Scientist: Which surface of the target, a bacterial F420-dependent glucose-6-phosphate dehydrogenase, does this minibinder cover?

The target sequence is MGRSLGDIDRMIEIKISYDTDAGLALENTRFWAPLSLTAEQKHSITDPIEMEAAADALPIEQIAKRWIVASDPDQAVEQIKPYVDAGLNHLVFHAPGHDQRRFLDLFARDLAPRLRAL

The starting binder is GPDLTRYDVERERLDDGRRVTRYRYRDPDGQEFEVEIIRSAAGGAVDALRRRFRNPDRDRPLYISFYLPPEVLEALAKSYEQ

Colleague: It covers an exposed strand edge and the neighboring helices. The binder's fifth strand pairs with target N89, L91 and F93, while binder I64 and F66 lie in a hydrophobic patch around target F93 and F107. Binder F53 meets target R116 to one side. All structures and outcomes here are inferred by computation, not observed in experiments.

Scientist: What happens with E36→W, I64→F and Y67→R together?

Colleague: They are predicted to be tolerated, with no net gain. In the binder's third strand, W36 reaches target L5. F64 keeps the hydrophobic contacts of I64 and adds target L91, while R67 forms a salt bridge with target E13 but leaves V92. Gains and losses may cancel, and the starting design remains the parent sequence, the one on which further swaps are made.

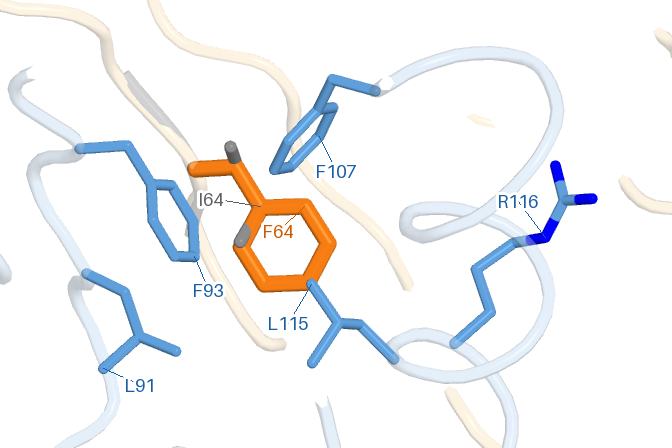
I64→F near target L91, F93, F107 and L115, with the old side chain gray, the new one orange and target residues blue. Throughout, dashed lines are the polar contacts of just the one model drawn; the text goes by what most predictions agree on, which may be fewer bonds.

Scientist: And Y67→I alone?

Colleague: That variant outperforms in silico and becomes the parent sequence. Just past the pairing strand, isoleucine touches target E13, V92 and H94 and keeps the backbone hydrogen bonding to F93, exactly as tyrosine does. The contacts don't explain the gain, though a β-branched residue may favor the extended backbone needed here.

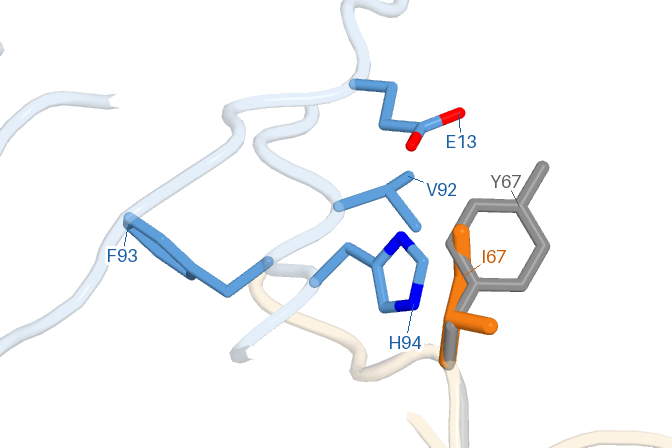
Y67→I beside target E13, V92, F93 and H94.

Scientist: How does F66→R fare?

Colleague: It is predicted to be severely damaging, and is discarded. Binder F66 nestles among target F93, F103, L104 and F107, whereas with arginine the binder cannot be placed reliably. Burying a charge among those nonpolar side chains is probably too costly.

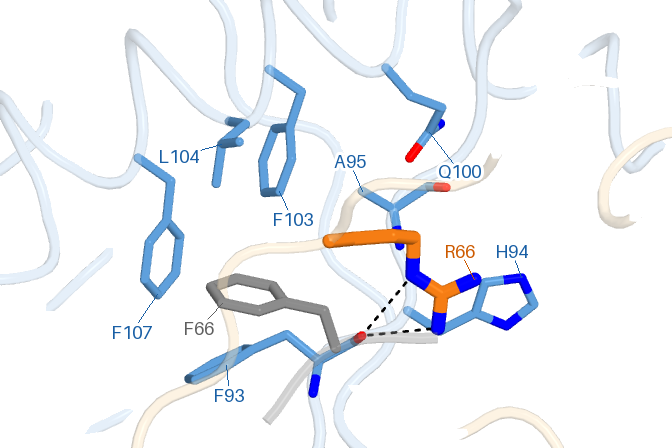
F66→R with target F93, F103, L104 and F107.

Scientist: What about P61→T with F66→W?

Colleague: The pair is predicted to be advantageous, and both swaps join the parent sequence. Early in the pairing strand, T61 only grazes target N89, as proline does. W66 stays against target L104 and F107 but loses F93 and F103. Elsewhere, binder Q31 and E32 gain hydrogen bonds to target R116, while D27 loses its salt bridge there. Threonine may regularize the strand, or the larger ring may suit the patch, but their effects can't be separated.

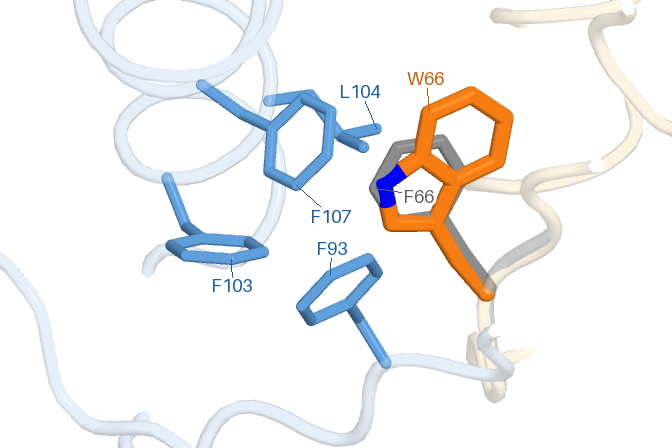
F66→W with target F93, F103, L104 and F107.

Scientist: Suppose G1→S, F53→R and V72→I come together.

Colleague: The variant is level with the parent sequence in silico, so it is set aside. Neither residue at the binder's first position holds on to the target, and I72 in the helix meets target Q100 as valine does. In the fourth strand, R53 gives up phenylalanine's contact with target L115 but hydrogen-bonds to the R116 backbone. Binder D27 regains its salt bridge to R116 as Q31 and E32 lose their hydrogen bonds, which looks like an even trade.

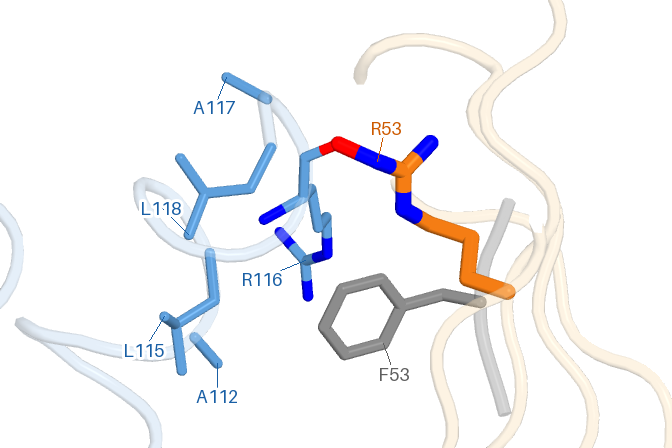
F53→R near target L115 and R116.

Scientist: What does Y63→W do?

Colleague: It is predicted to be tolerated, without benefit, and tyrosine stays. Tryptophan loses a contact with target M1 but still rests against H90 and keeps the backbone hydrogen bonds to N89 and L91. Those bonds need no particular side chain, which may be why either ring serves.

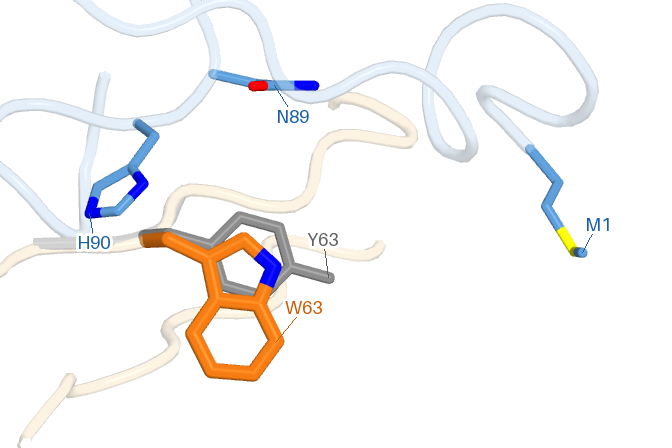
Y63→W with target M1, N89 and H90.

Scientist: And R22→K, R58→E and T61→V?

Colleague: Together they are predicted to be neutral, and none is kept. In the binder's second strand, K22 no longer sits near the positive charge of target R3. Loop residue E58 loses most of arginine's contact with target L118, and V61 merely brushes N89, like threonine. These positions seem peripheral, although opposing effects could be hidden.

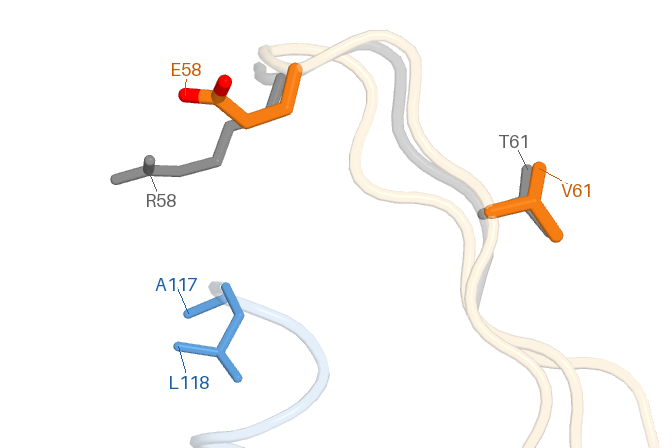
R58→E and T61→V, with target A117 and L118.

Scientist: What comes of E36→R?

Colleague: It underperforms by a wide margin in silico and is dropped. In the parent sequence, binder E36 forms a salt bridge with target R3. Arginine finds no lasting partner, the binder shifts, and Q31 and E32 lose their hydrogen bonds to target R116. Since uncharged tryptophan is tolerated here in the earlier combination, repulsion from R3 may matter more than the missing bridge.

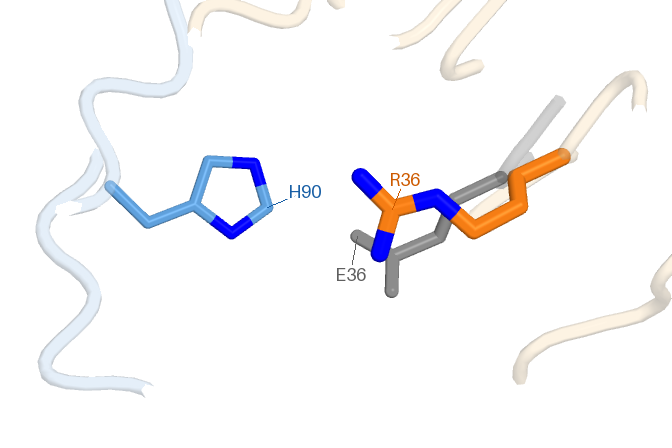
E36→R with target H90, the old binder overlaid on the new pose.

Scientist: How about combining F53→R and Y63→W?

Colleague: That is predicted to be damaging, although each swap appears in a tolerated variant. R53 again loses target L115, and this time makes no hydrogen bond to the R116 backbone. W63 keeps the strand pairing but touches target R3 in place of M1. Binder Q31 and E32 let go of R116, and R51 comes close to its like charge. Small costs may be adding up, and the parent sequence stands.

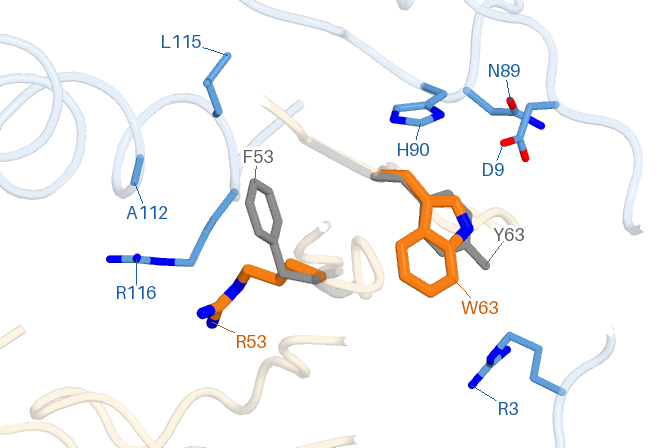
Y63→W and F53→R with target R3, H90, L115 and R116.

Scientist: What is the result of D27→E, Q31→F and G43→T?

Colleague: This variant outperforms in silico, and all three swaps carry forward. In the second strand, the longer E27 makes a salt bridge to target R116 that aspartate lacks in the parent sequence, and binder D29 joins in. In the third strand, F31 gives up glutamine's hydrogen bond but lies against the same arginine. Loop position 43 stays clear of the target. Carboxylates and an aromatic ring are natural partners for arginine, so that cluster plausibly explains the gain, though no swap is isolated.

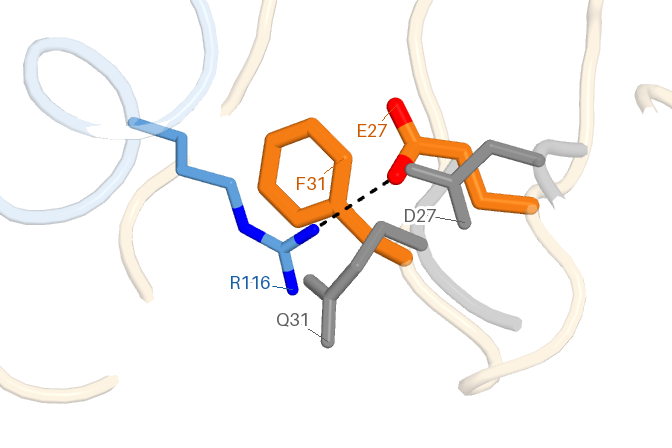
Q31→F and D27→E around target R116.

Scientist: And T61→I, W66→F and I67→P?

Colleague: A heavily damaging effect is predicted, so the parent sequence is unchanged. I61 only skims target D7 and N89, and F66 recovers target F93 and F103. P67 still touches target V92 and H94 but loses E13 and the backbone hydrogen bonding to F93, and binder L68 and P69 come away from target L104 and Q100. Proline has no amide hydrogen to donate, making it the likeliest cause, particularly as F66 works in earlier designs.

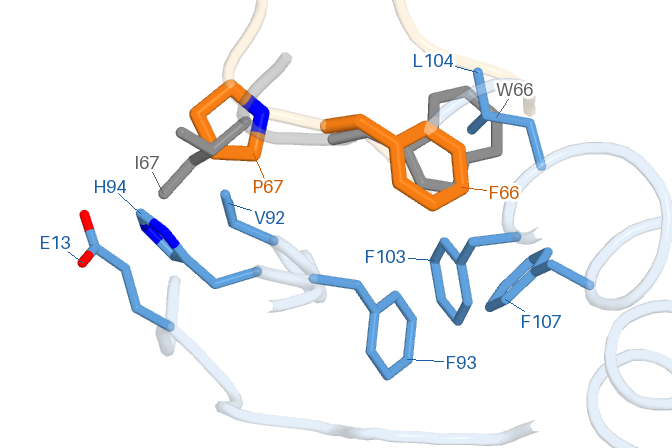
I67→P and W66→F with target E13, V92, F93, H94, F103, L104 and F107.

Scientist: Does T61→Q change anything?

Colleague: It makes no appreciable difference in silico, and threonine is retained. Glutamine glances off target D7 as well as N89 without really engaging either, consistent with a position at the margin of the interface.

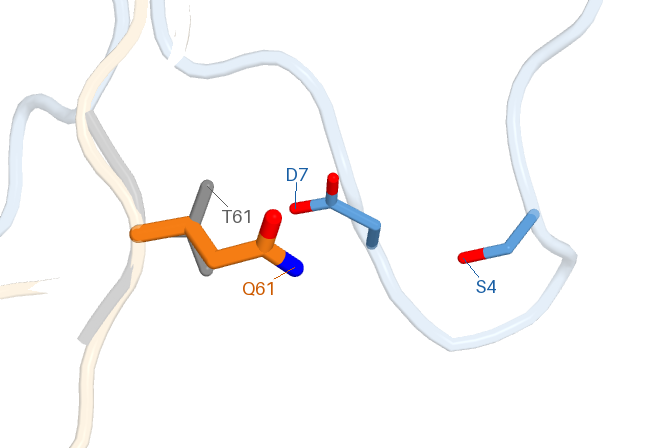
T61→Q near target S4 and D7.

Scientist: What about L62→M with I67→V?

Colleague: These are predicted to be tolerated but no better, and neither is adopted. In the pairing strand, M62 keeps leucine's contacts with target V84 and N89 and adds L91. The smaller V67 loses target E13 and V92 but retains H94 and the backbone bonding to F93. Both are conservative hydrophobic swaps that appear to leave the pairing intact.

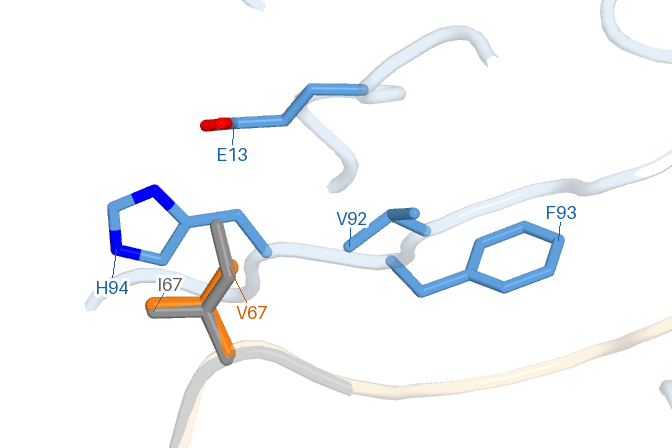
I67→V with target E13, V92, F93 and H94.

Scientist: And L62→V with L68→F?

Colleague: The variant matches the parent sequence in silico and goes no further. The shorter V62 has only slight contact with target V84 and N89. In the loop, F68 extends beyond target L104 to Q100 and F103, but binder W66 loses L104 and I64 loses F107. Contact seems to be redistributed more than increased.

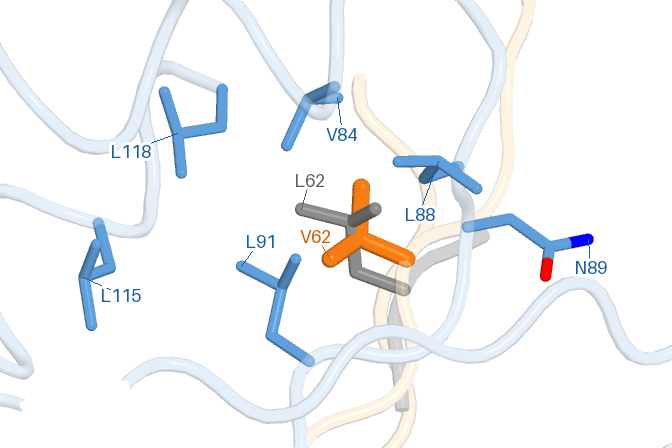
L62→V near target V84, N89, L91 and L118.

Scientist: How does L62→P turn out?

Colleague: It underperforms in silico, so leucine stays. Proline touches target N89 and L91 but leaves V84. Binder R60 also loses V84, and N55 loses its hydrogen bond to the target A117 backbone. Valine is tolerated here, alongside L68→F, despite making little contact, so I suspect proline's constrained backbone disturbs the strand.

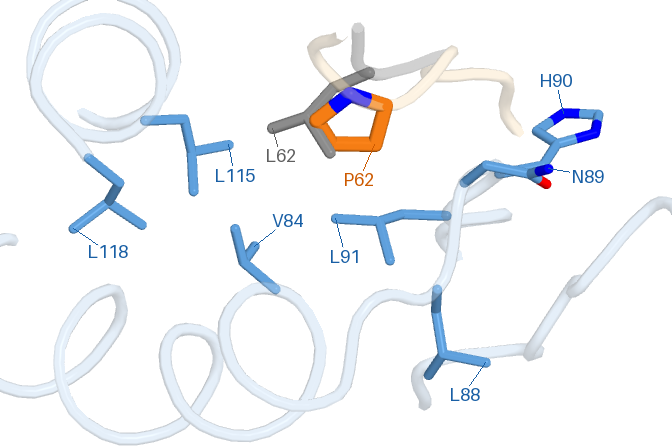
L62→P with target V84, N89 and L91.

Scientist: What does A75→M bring?

Colleague: It is predicted to be tolerated, with no advantage, and is not kept. From the binder's helix, methionine reaches target R101, which alanine scarcely meets, while binder N55 and R58 lose side-chain contact with target L118. Extra contact with a flexible surface arginine may be worth little.

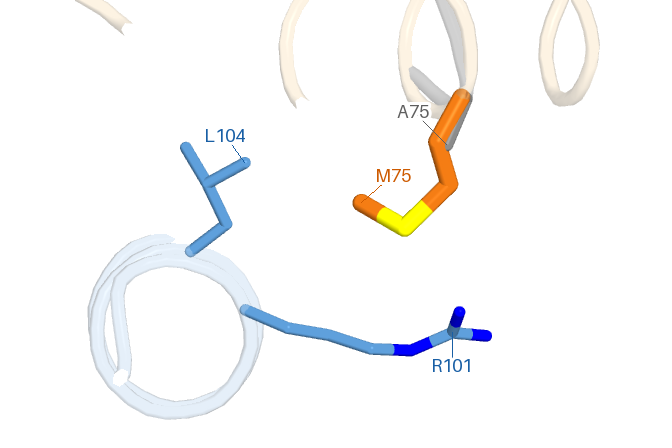
A75→M near target R101 and L104.

Scientist: Which design is best overall?

Colleague: The one carrying D27→E, Q31→F, G43→T, P61→T, F66→W and Y67→I. It far outperforms the starting design in silico, and its interface is predicted with confidence.

Its sequence is GPDLTRYDVERERLDDGRRVTRYRYREPDGFEFEVEIIRSAATGAVDALRRRFRNPDRDRTLYISWILPPEVLEALAKSYEQ

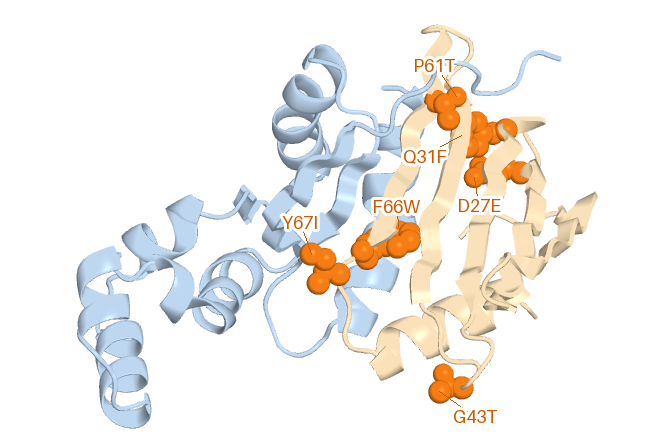
The whole final complex, with the target pale blue, the binder pale orange and side chains that differ from the start as orange spheres.

Scientist: So what does this target want from a binder?

Colleague: The predictions favor a regular strand, with binder positions 63, 65 and 67 hydrogen-bonding to the backbone of target N89, L91 and F93. They favor hydrophobic side chains at binder 62 and 64, an aromatic at 63 against target H90, a large aromatic at 66 against L104 and F107, and isoleucine over tyrosine at 67. Around target R116, the favored arrangement has acidic residues at binder 27 and 29 and aromatic rings at 31 and 53. Position 61 has more latitude. The predictions disfavor arginine at 66 in the hydrophobic patch or at 36 near target R3, proline at 62 and probably 67, and R53 combined with W63, a reminder that tolerated swaps need not be tolerated together.